Target, a bacterial AMMECR1 domain-containing protein: MSSTSDLVFSPAQREALLGLAWESIERGLHGERIRLDASHYDDVLGADGASFVTLNLSGNLRGCIGSLEAHQPLVLDVSSNAHSAAFRDPRFSPVSARDLPQLDIHISVLTPASPMTFRSEAHLIEQLQPGVDGLILSLGTQRGTFLPSVWESLPDARDFLQQLKRKAGLPADFWSDDVRVDRYSTVSVSR

Starting nanobody (both chains numbered sequentially): QVQLVESGGGLVQAGGSLRLSCTASGYISKILGNAWYRQAPGKERELVAAIYSNGGIEYADSVKGRFTISRDNTKNTVSLQMDSLKPEDTAVYYCNAEVLGRRGNFPLDFWGQGTQVTVSS

All structures and outcomes described here were predicted by computation, and none was measured in an experiment.

## Round 1

The starting nanobody, the first parent, received N54Y in CDR2 and D109N in CDR3. N54 had hydrogen-bonded to the backbone of target P90, and D109 had rested against target K167.

The variant ranked lower and was dropped. It could not be placed reliably on the target. Removing a negative charge beside a lysine may have hurt, but the edits were not tested separately.

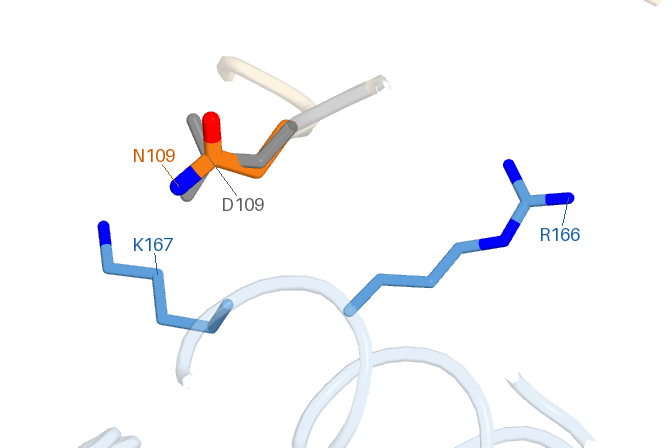
D109N overlaid on the parent's pose near target R166 and K167, with the old side chain gray, the new one orange and target residues blue. The close-ups each come from a single predicted structure, whose polar contacts are dashed; some don't hold up in repeat predictions, and the text doesn't count them.

## Round 2

F110W enlarged a CDR3 ring that had only grazed target R166.

This was a predicted gain and became the parent. The pose shifted, leaving W110 lightly against target L154 and Q163 and bringing binder F106 and L108 onto target S149 and L154, respectively. The benefit may have come from resettling the loop as a whole.

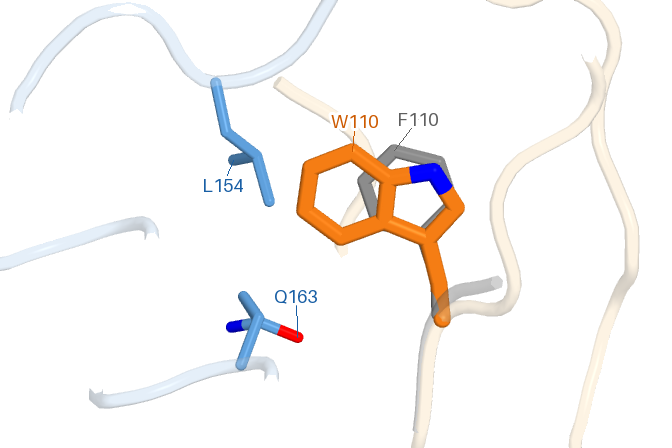
F110W near target L154 and Q163, with the old binder overlaid on the new pose.

## Round 3

Y52R replaced a CDR2 ring lying on target P90, while W110L replaced the ring near target L154 and Q163.

The pair scored far below the parent and was discarded. No dependable pose emerged. Repulsion between the new arginine and target R91 is one possible cause, and losing the aromatic ring at 110 is another.

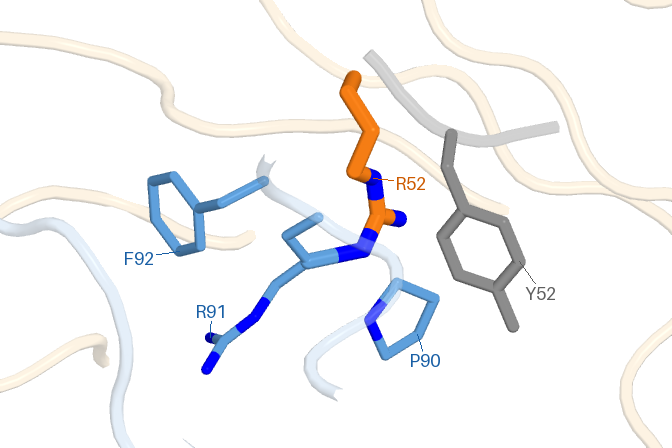
Y52R near target P90, R91 and F92.

## Round 4

L32A shortened a CDR1 leucine nestled against target R91 and F92. D109T removed the acid that now formed a salt bridge with target K167.

The predicted loss was large, so the parent stayed. The variant's placement was uncertain. Alanine offers little hydrophobic surface and threonine carries no charge, so either edit could have been responsible.

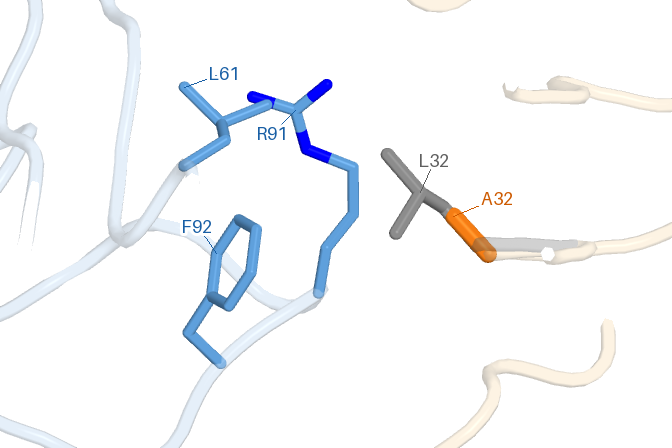
L32A overlaid on the parent's pose near target L61, R91 and F92.

## Round 5

S53L changed a CDR2 serine hydrogen-bonded to the backbone of target R91.

This made a poorer predicted binder and was not kept. With no reliable pose to inspect, the likely explanation is chemical: leucine lacks the hydroxyl and needs more room beside the target backbone.

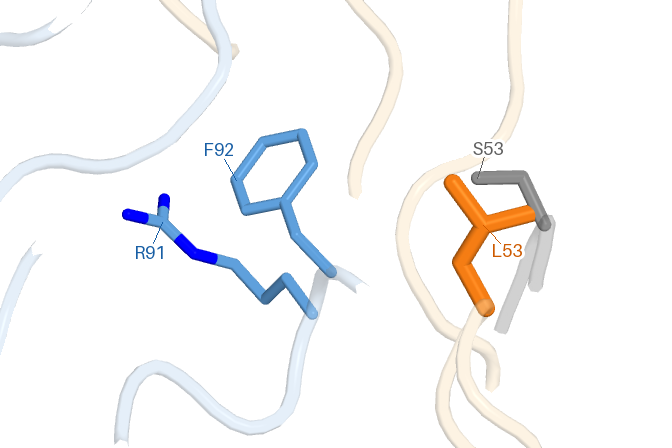
S53L near target R91 and F92.

## Round 6

Y52I was combined with F106Q and P107D in CDR3. The old residues had lain against target P90, S149 and L61, respectively.

The variant ranked far lower and was dropped. No clear binding mode was found. Polar and charged replacements probably suited the loop's hydrophobic contacts poorly, and losing proline may have loosened it, though Y52I could also have contributed.

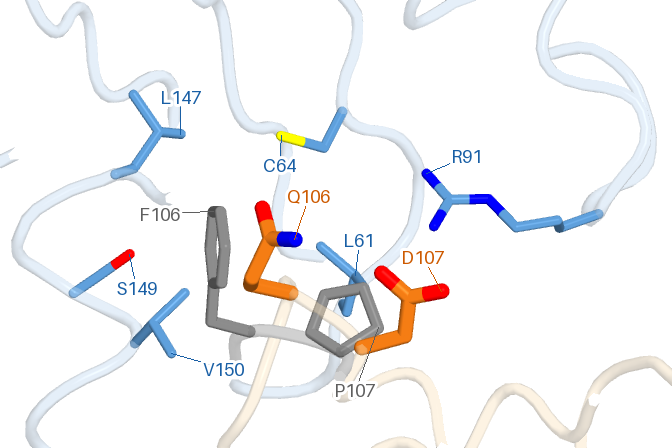
F106Q and P107D overlaid on the parent's pose near target L61, C64, R91, L147, S149 and V150.

## Round 7

N105K and L108V both altered CDR3. N105 had brushed target T54, N56, G59 and L61, while L108 had sat against target F146 and L154.

The pair scored above the parent and replaced it. K105 kept the same light contacts, and V108 settled on target V150. Binder Q1 reached target L154 and D159, although binder E44 and S53 lost hydrogen bonds. The smaller valine may have fitted better, but its effect was not isolated.

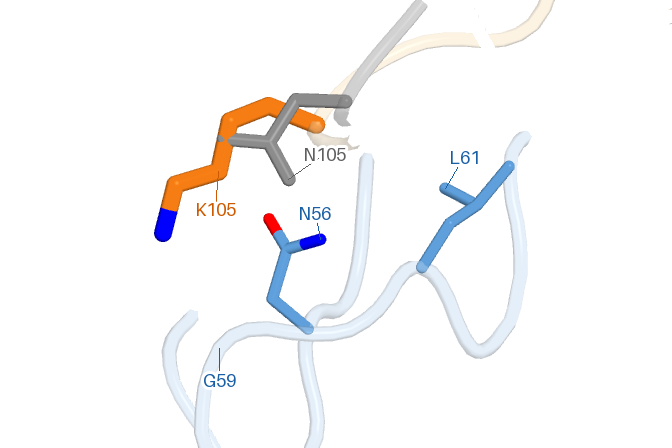
N105K near target N56, G59 and L61.

## Round 8

V108I enlarged the residue on target V150, and D109W replaced the salt-bridge partner of target K167.

A predicted loss followed, and neither edit was kept. In a shifted pose, I108 only skimmed target Q163, while W109 lay across target F146, R166 and K167. That broad aromatic contact apparently did not compensate for the lost charge pair and valine contact.

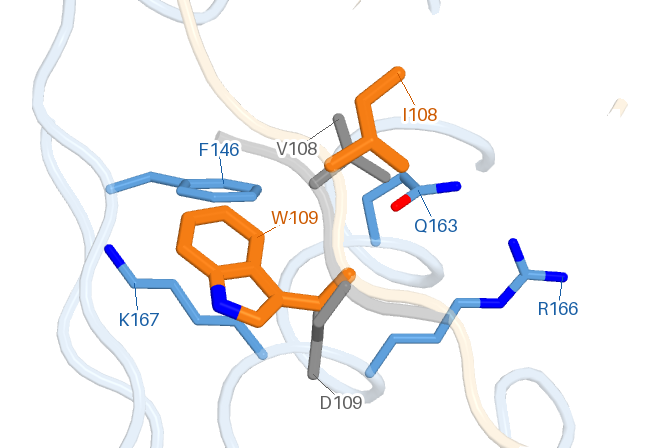
V108I and D109W near target F146, Q163, R166 and K167, with the old binder overlaid on the new pose.

## Round 9

R103S shortened a CDR3 arginine that formed a salt bridge with target E152.

The variant ranked higher and became the parent. S103 hydrogen-bonded to E152 through both side chain and backbone. The neighboring backbone also gained hydrogen bonds, from binder R102 to target E152 and from binder G104 to target L61. A small polar residue probably let the loop lie closer, outweighing the salt bridge.

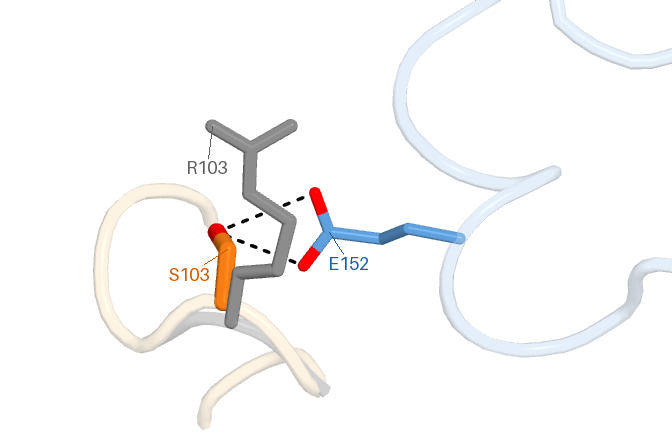
R103S beside target E152.

## Round 10

S29R in CDR1 came with L100S and the reversion W110F in CDR3. S29 had no lasting target contact, L100 had leaned on target L61, and W110 on target L154 and Q163.

Together they made a better predicted binder and were carried forward. R29 brushed target N60, S100 grazed target L61, and F110 kept the tryptophan's partners. These contacts did not explain the gain.

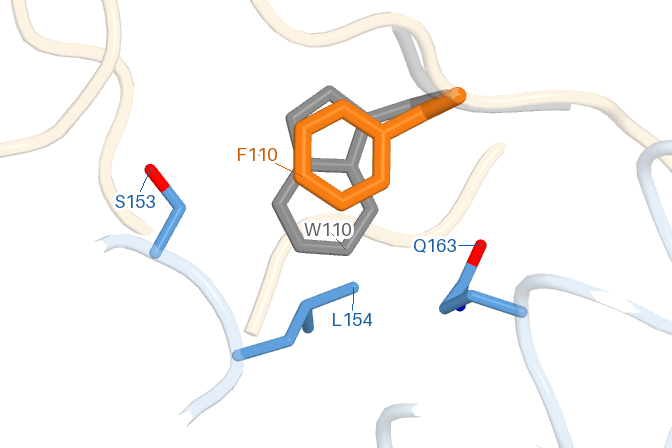
W110F near target S153, L154 and Q163.

## Round 11

G101N added a side chain to a CDR3 glycine lightly touching target E152 and S153. K105N reverted the lysine, which now lay along target N56.

The result scored far below the parent and was discarded. N101 hydrogen-bonded to target E152, but N105 kept only its backbone bond to N56, and binder R102 lost its bond to target S153. The loop may have needed glycine's flexibility, lysine's reach, or both.

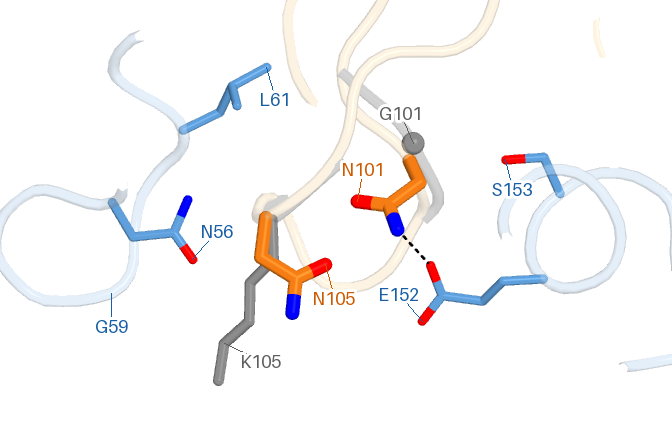
G101N and K105N near target N56, G59, L61, E152 and S153.

## Round 12

S103T and D109E each added a carbon, to residues bonded to target E152 and K167, respectively.

The variant ranked about level with the parent, which was retained. T103 still hydrogen-bonded to E152, and E109 still formed the salt bridge. Preserving the hydroxyl and the charge seemed to matter more than exact size.

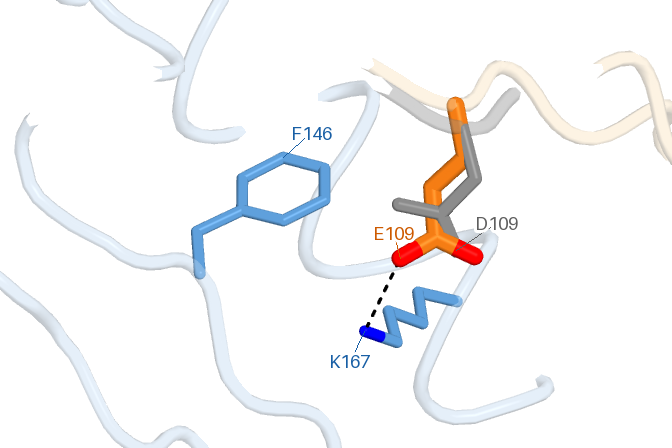
D109E near target F146 and K167.

## Round 13

E58W put a large aromatic side chain at a CDR2 position in faint contact with target P90.

This brought a large predicted loss and was dropped. The pose shifted, with W58 against target Q163, and binder K105 and V108 lost their respective interactions with target N56 and V150. Tryptophan seemingly favored another orientation at the expense of CDR3.

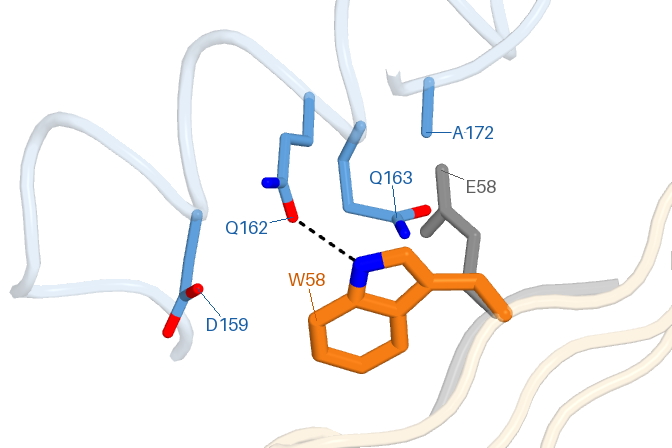
E58W near target D159, Q162, Q163 and A172, with the old binder overlaid on the new pose.

## Round 14

Y52S removed the ring resting on target P90 and R91, while E98D shortened the CDR3 acid paired with R91.

The variant scored above the parent and took its place. S52 only grazed P90, and D98 kept the salt bridge. Binder R45, R102 and W111 gained hydrogen bonds to target R166, E152 and Q163, respectively. Less bulk around R91 may have let the nanobody seat better, though neither edit can be credited alone.

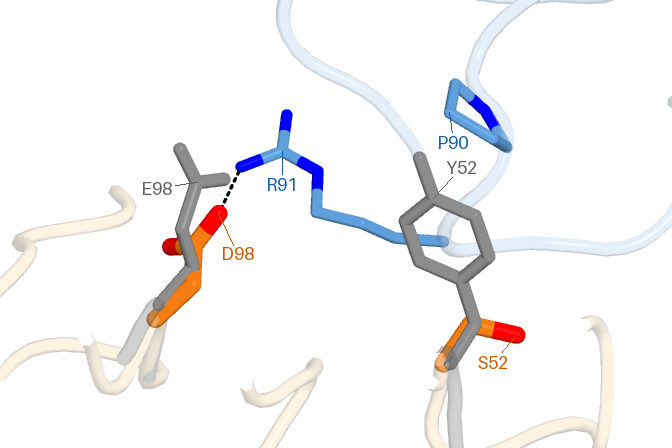
Y52S and E98D near target P90 and R91.

## Round 15

L32I was combined with S100P and R102N. L32 had pressed against target R91 and F92, S100 had brushed target L61, and the backbone of R102 in CDR3 had bonded to target E152 and S153.

This was a far poorer predicted binder and was not kept. The pose shifted: I32 retained only F92, P100 made no steady contact, and N102 engaged E152. Binder G104 lost its backbone bond to target L61. Proline may have distorted the loop, but the other edits could share the blame.

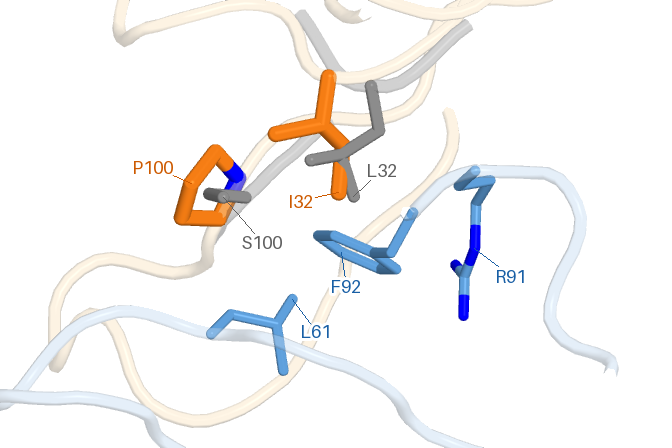
L32I and S100P near target L61, R91 and F92.

## Round 16

F110Y added a hydroxyl to the ring lying on target L154 and Q163.

The prediction was essentially unchanged, and the parent stayed. Y110 touched the same residues, suggesting that the ring made the contact and the hydroxyl added little.

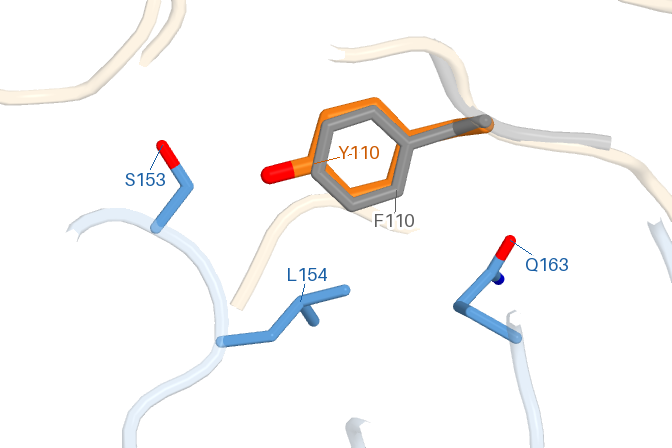
F110Y near target S153, L154 and Q163.

## What the predictions favor

The best design came from round 14 and ranked far higher than the start. It carried S29R, Y52S, E98D, L100S, R103S, N105K and L108V, and its interface was predicted with confidence.

Final nanobody: QVQLVESGGGLVQAGGSLRLSCTASGYIRKILGNAWYRQAPGKERELVAAISSNGGIEYADSVKGRFTISRDNTKNTVSLQMDSLKPEDTAVYYCNADVSGRSGKFPVDFWGQGTQVTVSS

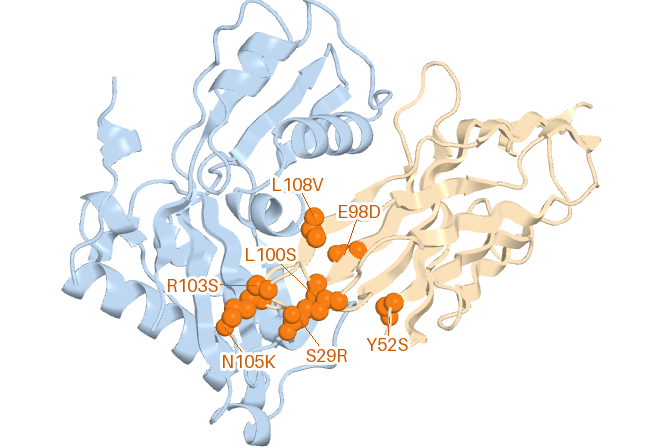
The final complex, with the target pale blue, the binder pale orange and side chains that differ from the start as orange spheres.

The predictions favor an interface carried mainly by CDR3. A small hydroxyl-bearing residue at binder position 103 suits target E152, with the surrounding backbone bonded to target N56, L61, E152 and S153. Hydrophobic binder residues F106, P107 and V108 cover target T54, L61, C64, S149 and V150, and an aromatic ring at 110 meets target L154 and Q163. Acids at binder positions 98 and 109 pair with target R91 and K167. Outside CDR3, binder L32 rests on target R91 and F92, while framework R45 and W111 hold target R166 and K167.

The predictions argue against leucine at binder position 53 and tryptophan at 58. With less certainty, because the edits came in combinations, they also argue against neutralizing 109, replacing L32, making 106 and 107 polar, or constraining the loop at 100 and 101.